# Mutating a minibinder against Helicobacter shikimate kinase

A tyrosine on a helix of Helicobacter shikimate kinase meets both contacting helices of a 67-residue minibinder, amid hydrophobic side chains bordered by charged ones. All structures and binding changes here are computed predictions, not laboratory measurements.

Target sequence: MMGIKSASTKDNIILIGFMGSGKSSIGEFLSRKISYDFIDSDKKISEITKLSISEIFHLYGEQYFRILEKDFITQYKNIKKHIIATGGGMPIFNDVRGMGKIFFLKADFEVLYHRICNTNTRPLLQNKQKTYEIFMQRQEKYHQSSDYIINANQSIEKITEDILKILNPSSDT

Starting binder: QSKKEFKKALREFFQDMDEAFESFIKRNEKKMRKNGDSEEDIDRFEVRVNRFMAAFVIALIQFVRNN

Computed backbone of the complex, before any changes:
Amino acid sequence: MMGIKSASTKDNIILIGFMGSGKSSIGEFLSRKISYDFIDSDKKISEITKLSISEIFHLYGEQYFRILEKDFITQYKNIKKHIIATGGGMPIFNDVRGMGKIFFLKADFEVLYHRICNTNTRPLLQNKQKTYEIFMQRQEKYHQSSDYIINANQSIEKITEDILKILNPSSDT
Amino acid sequence: QSKKEFKKALREFFQDMDEAFESFIKRNEKKMRKNGDSEEDIDRFEVRVNRFMAAFVIALIQFVRNN
């Protein structure tokens, strides 16, 4: 153990960013590369409630979801060796600093919007202009909440490589 | 109509409850700091209350769905 880094909550990897930025896909891919466990907060909330995120919002309202989102943070802020993919609103409505190393997966709006339309994820977005307004409103908070900004206009492989370069400097550097 | 009114009331309840629990936590954290409790103990208290709130609202929704 002497001279070998031990795991701490500060070594957790927290992925933030707007929908379509690849948080879950990158988190899963990265978890296999570094032998960390992977959790997606929205998927976990859906599993616990047996409801989709869309159903939660439409049936019971945003505040019910925010209560569950706060509980997720409370439950997972002290675990170790995890990659956590956050829902797009989590760093907007909660303080996520101190949960680990926070990577903002930043991409151009057009790239993100194209990915959203192709995946049929969050079909609730009624028009592009409204989506753009939400995107613009959130960029500063994502930036302020993050330790690192990653160019997410790239392939999953390249994004993962960029993250790994940050994570795996020499143990003495 | 009555289903719409119930859903509206339930959403308002979640808002009120979240505010009440936040106030409860803040009041007790102030008392704990005055008493010399560690920040670790204060964090554990907050964790317990938030976990209780989440369990309560999940159970409430489960009851509503089944009745």

That tyrosine is target Y64. At the start, binder F14 on helix 1 and V57 and I61 on helix 2 rest against it, while salt bridges reach target K70, D71 and K77. Below, residues belong to the binder unless marked as the target's.

## D18→E and I61→M

Q: Is D18→E with I61→M predicted to be better than, worse than or level with the start?

A: Far worse. Originally, D18 hydrogen-bonds to target Q63 and pairs with target K70, while I61 touches target Y60 and Y64. The candidate cannot be placed reliably on the target, so contacts cannot explain the drop.

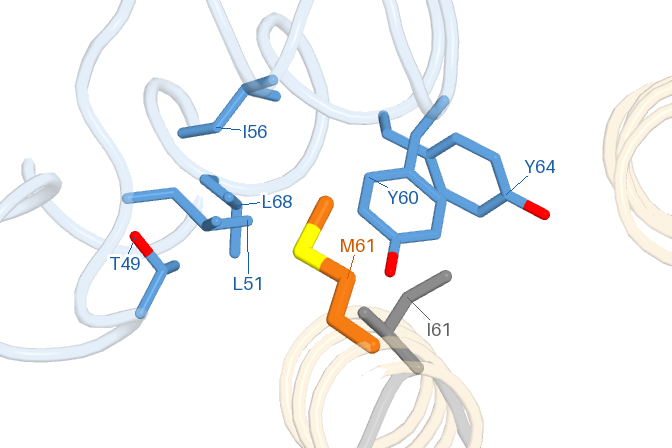
I61→M near target Y60, Y64 and L68, with the old side chain gray, the new one orange and target residues blue. In every panel, a dashed line is a polar contact in that particular model; the text goes by what most predictions agree on, which may be fewer bonds.

## I61→G and F63→H

Q: Is I61→G with F63→H a predicted improvement on the start?

A: Yes, and it becomes the best design so far. G61 trades side-chain packing for a backbone hydrogen bond to target Y60, perhaps by letting helix 2 approach more closely. Position 63 makes no lasting contact either way, though neither mutation is tested alone.

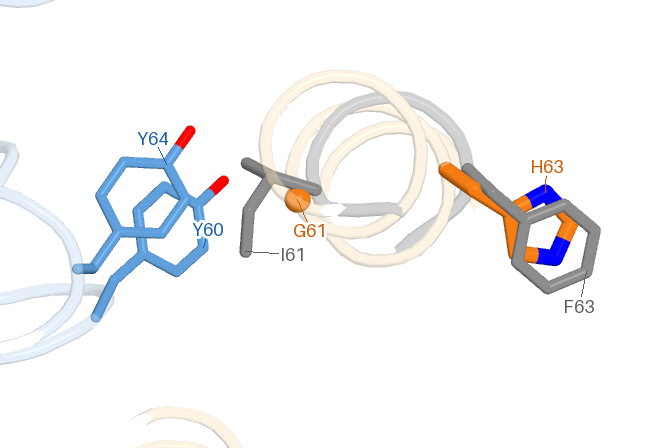
I61→G and F63→H, with target Y60 and Y64.

## F14→Y and N50→Q

Q: What is the modelled binding consequence of F14→Y with N50→Q?

A: Decline, and a steep one. Y14 keeps target Y64 but loses target Y60, while position 50 exchanges contact with target K70 for a hydrogen bond to target T74. The added hydroxyl may suit the aromatic patch poorly.

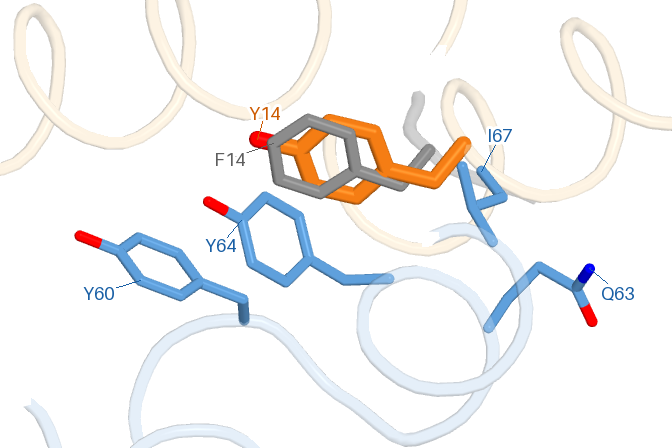
F14→Y beside target Y60, Q63, Y64 and I67.

## V47→A

Q: What does V47→A do to predicted affinity?

A: It raises it, and the mutation is carried forward. Both side chains lie against target T74, but the smaller one may let helix 2 settle more comfortably. Farther off, K7 and R11 gain hydrogen bonds to the target backbone.

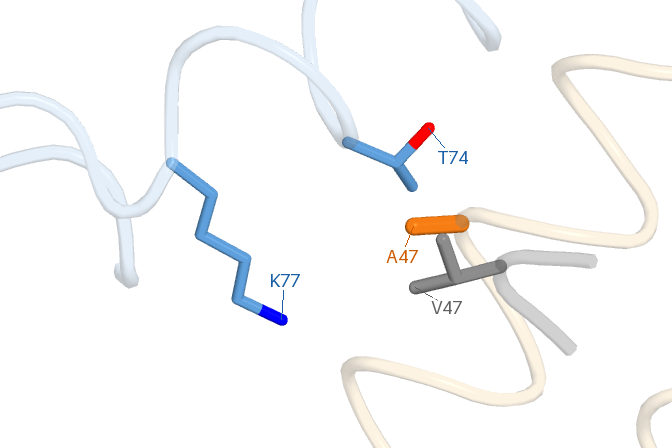
V47→A beside target T74 and K77.

## R11→P and M53→L

Q: Is R11→P with M53→L expected to out-bind the best design so far?

A: No, it ties and is set aside. Proline loses R11's hydrogen bonds to the backbone of target F57 and H58 but still touches target Y60 and G61. L53 takes over methionine's contact with target I67. The preserved packing may be enough.

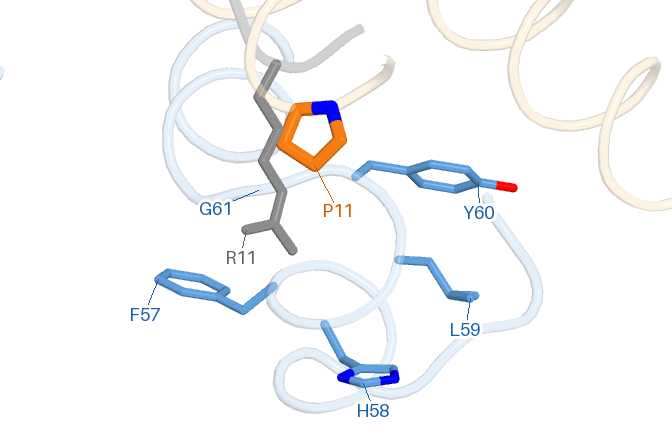
R11→P beside target F57, H58, Y60 and G61.

## R65→M

Q: Better, worse or tied: where does the prediction put R65→M?

A: Much worse. R65, late in helix 2, only grazes target L51, L59 and Y60, whereas methionine settles against the latter two. However, K7 and R11 each lose a hydrogen bond and D43 loses its salt bridge to target K77, suggesting that the binder shifts.

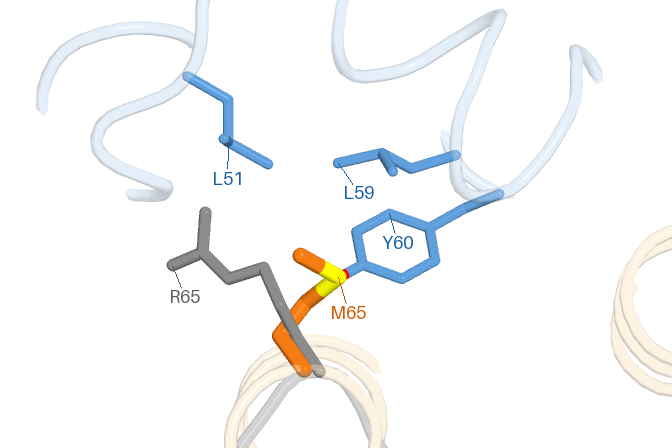
R65→M beside target L51, L59 and Y60.

## Q15→K and M53→L

Q: Does Q15→K with M53→L improve computed binding over the best design so far?

A: Yes, and both mutations stay. Position 15 still touches target Q63, position 53 still touches target I67, and R51 adds packing against target D71. These small changes do not clearly explain the gain or show which mutation supplies it.

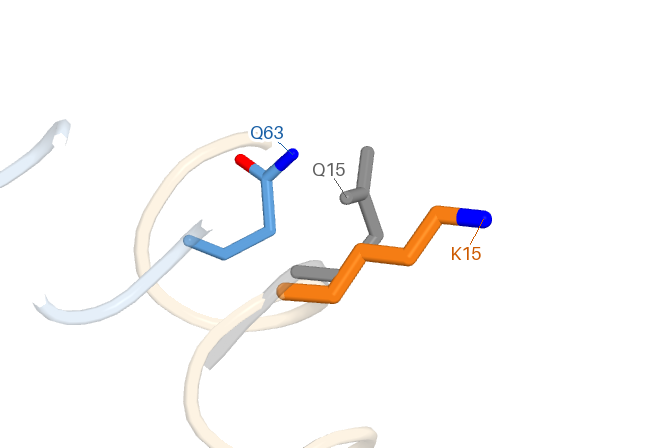
Q15→K beside target Q63.

## F14→L and V57→F

Q: Which word sums up the predicted effect of F14→L with V57→F?

A: Decline, by a wide margin. L14 no longer reaches target Y60. F57 keeps target Y64 and I67 and adds a backbone hydrogen bond to the former, but D43's salt bridge disappears. Moving aromatic bulk between the helices may upset the fit.

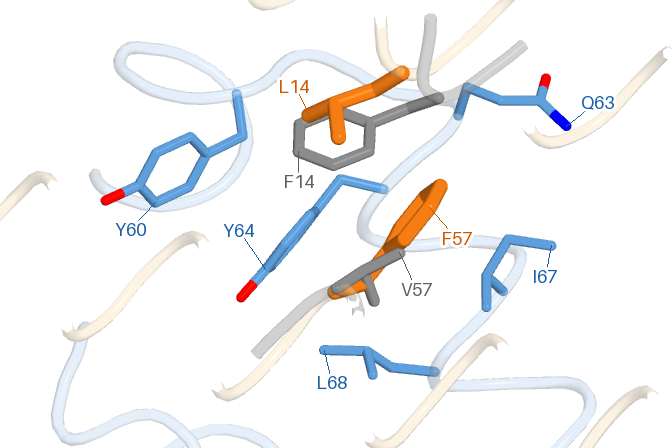
V57→F and F14→L around target Y60, Y64 and I67.

## E46→Q and R65→Y

Q: How does modelled affinity respond to E46→Q with R65→Y?

A: It falls. Q46 gives up target T74 and only brushes target K77, while Y65 touches target L51 as arginine now does. The lost packing may contribute, but either mutation could be responsible.

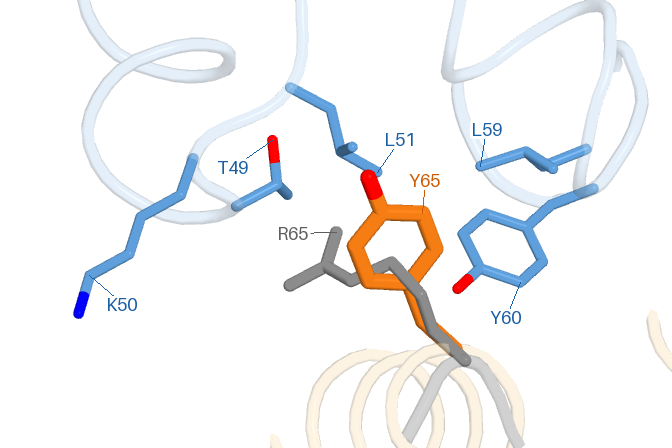
R65→Y beside target L51, L59 and Y60.

## R51→K and V57→I

Q: Can R51→K with V57→I beat the best design so far in predicted binding?

A: No, it draws level and is not kept. K51 replaces arginine's packing and salt bridge with a backbone hydrogen bond to target D71. I57 keeps target Y64 and I67 and adds target L68. A loss and a gain may cancel.

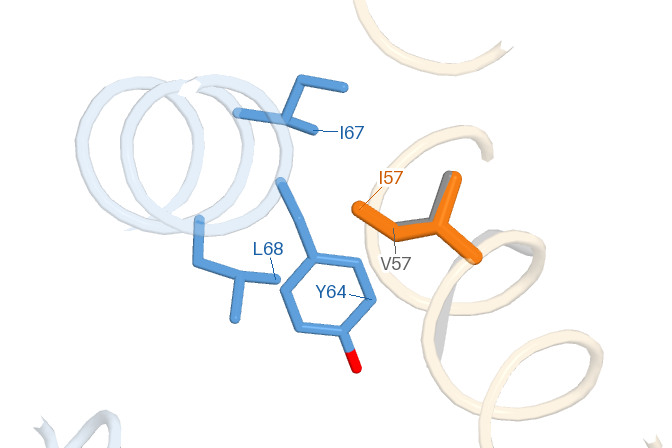
V57→I beside target Y64, I67 and L68.

## K7→D and A54→L

Q: Does K7→D with A54→L come out better, worse or tied in the prediction?

A: Far worse. D7 loses lysine's contacts with target H58 and L59. L54 reaches target L68 as well as target D71, but may crowd a space that alanine fits.

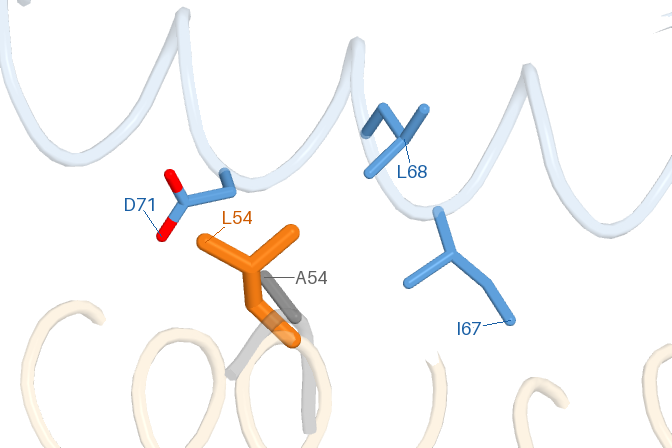
A54→L beside target I67, L68 and D71.

## K7→Y

Q: Is K7→Y an expected improvement on the best design so far?

A: No, it is on par, so K7 stays. Tyrosine drops the hydrogen bond to target H58's backbone but lies against target L59 and Y60. Packing can apparently stand in for that bond early in helix 1.

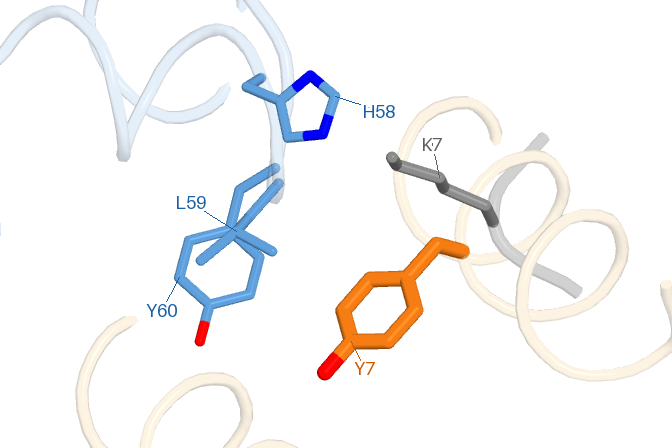
K7→Y beside target H58, L59 and Y60.

## G61→P

Q: What does G61→P mean for computed binding?

A: Decline, a large one. Proline touches target Y60 but loses glycine's backbone hydrogen bond to it, and K7 loses its contacts too. Proline lacks an amide hydrogen and tends to bend helices, either of which could matter.

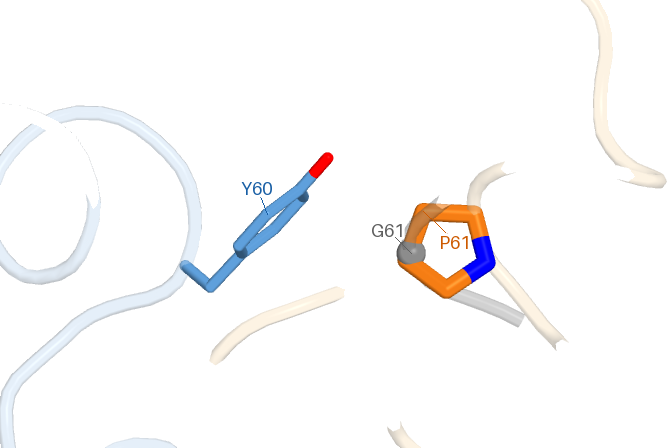
Binder G61→P beside target Y60.

## D18→S and R51→F

Q: What happens to predicted affinity with D18→S and R51→F?

A: It drops. S18 still touches target I67, but both salt bridges to target K70, from D18 and E22, vanish. F51 merely skims target D71 and Q75, losing another bridge. The missing charge pairs are a plausible cause.

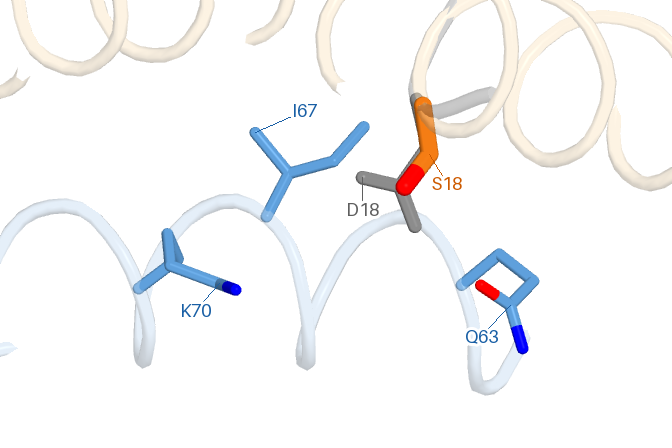
D18→S beside target Q63, I67 and K70.

## K7→I and R51→V

Q: Is K7→I with R51→V predicted to out-bind the best design so far?

A: No, it falls far short. Neither new side chain can reproduce K7's hydrogen bond to target H58 or R51's salt bridge to target D71. No trustworthy bound arrangement emerges, however, so the new contacts are unknown.

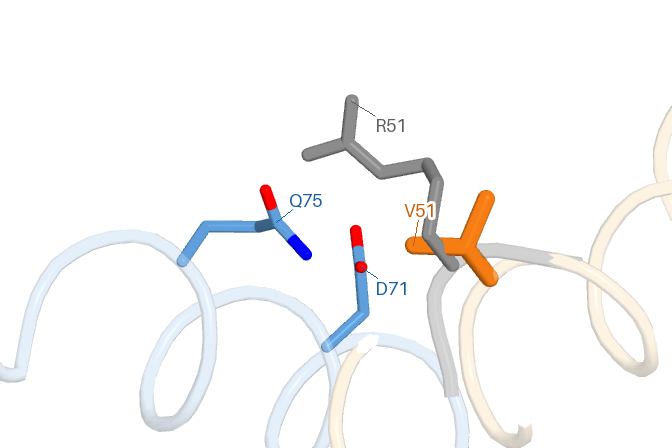
R51→V laid onto the earlier design's pose, beside target D71 and Q75.

## A47→H

Q: Which label fits the modelled binding of A47→H: better, worse or tie?

A: Worse. Histidine keeps target T74 but loses the backbone hydrogen bond that A47 now makes to target Q75. As with valine, the larger side chain may hold helix 2 away.

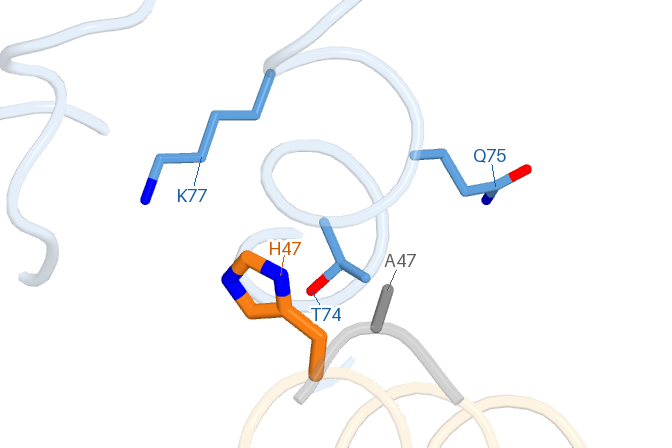
A47→H beside target T74, Q75 and K77.

## A54→K

Q: Does A54→K improve predicted binding?

A: No, it is a big step backward. Alanine touches only target D71, whereas lysine adds a salt bridge to it and reaches target L68. Those gains do not explain the result, though wedging a long, charged side chain into a tight space could.

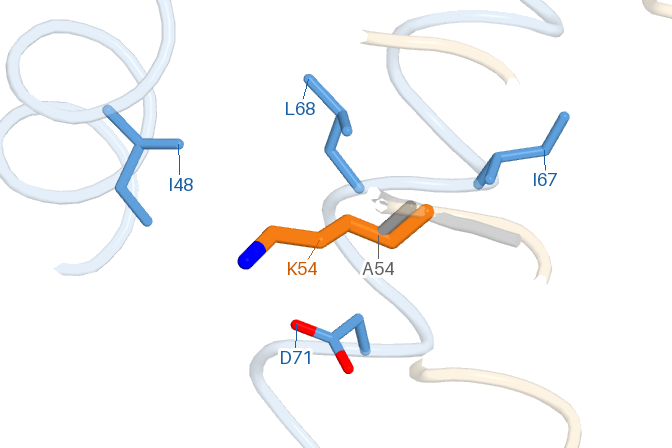
A54→K among target I48, I67, L68 and D71.

## R11→M

Q: What is the expected effect of R11→M on binding?

A: None to speak of, and R11 stays. Methionine preserves the packing against target Y60 and G61 without arginine's hydrogen bonds to target F57 and H58, suggesting that those bonds are dispensable.

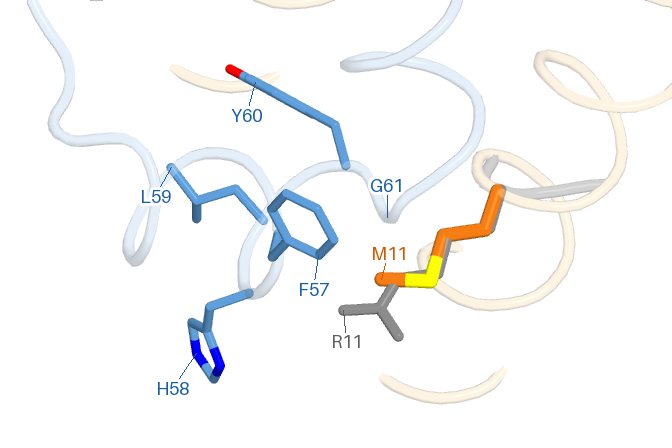
R11→M beside target F57, H58, Y60 and G61.

## F14→M and A54→F

Q: What do F14→M and A54→F do to computed affinity?

A: They lower it sharply. M14 keeps target Y64 but swaps target Y60 for target Q63, while F54 adds target I48 and L68. Losing the ring at 14, crowding at 54, or both may be responsible.

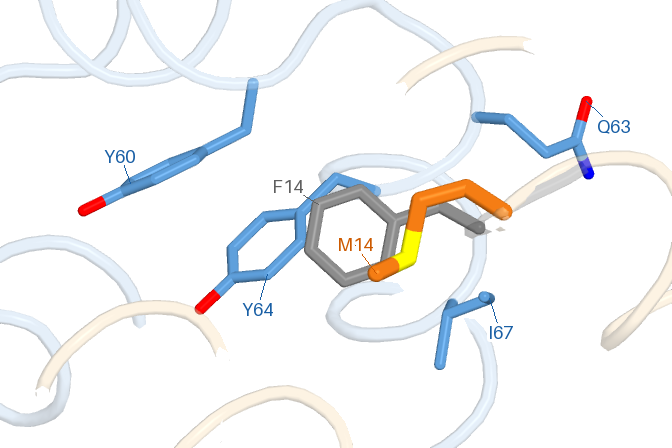
F14→M beside target Y60, Q63, Y64 and I67.

## What the target wants

The best design overall carries Q15→K, V47→A, M53→L, I61→G and F63→H. It has a confidently modelled interface and is predicted to bind far better than the start.

Final binder: QSKKEFKKALREFFKDMDEAFESFIKRNEKKMRKNGDSEEDIDRFEARVNRFLAAFVIALGQHVRNN

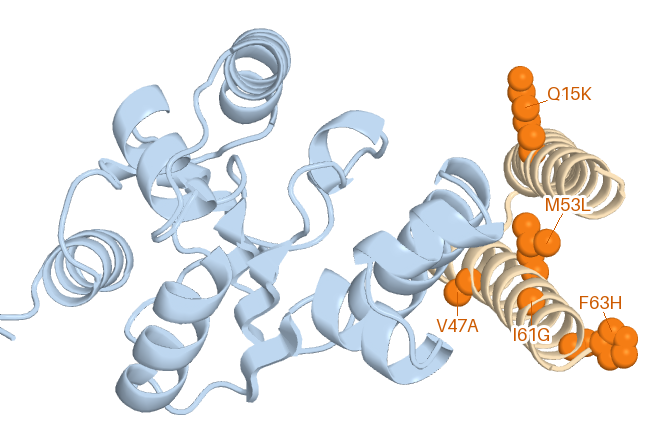
The final complex, with the target pale blue, the binder pale orange and side chains that differ from the start as orange spheres.

The predictions favor a hydrophobic center, with F14 spanning target Y60 and Y64, and medium-sized aliphatic residues at 53, 57 and 58 covering target Y64, I67 and L68. Around it, they favor complementary charges: D18 and E22 for target K70, R51 for target D71, and D43 for target K77. Support for these choices comes from contacts and paired mutations, so their individual contributions remain uncertain.

Along helix 2, the predictions prefer small residues, alanine at 47 and 54 and glycine at 61, together with arginine at 65. Positions 7 and 11 tolerate replacements that preserve packing. The predictions argue against bulk at 47 or 54, proline at 61 and methionine at 65, even where the new side chain adds contacts.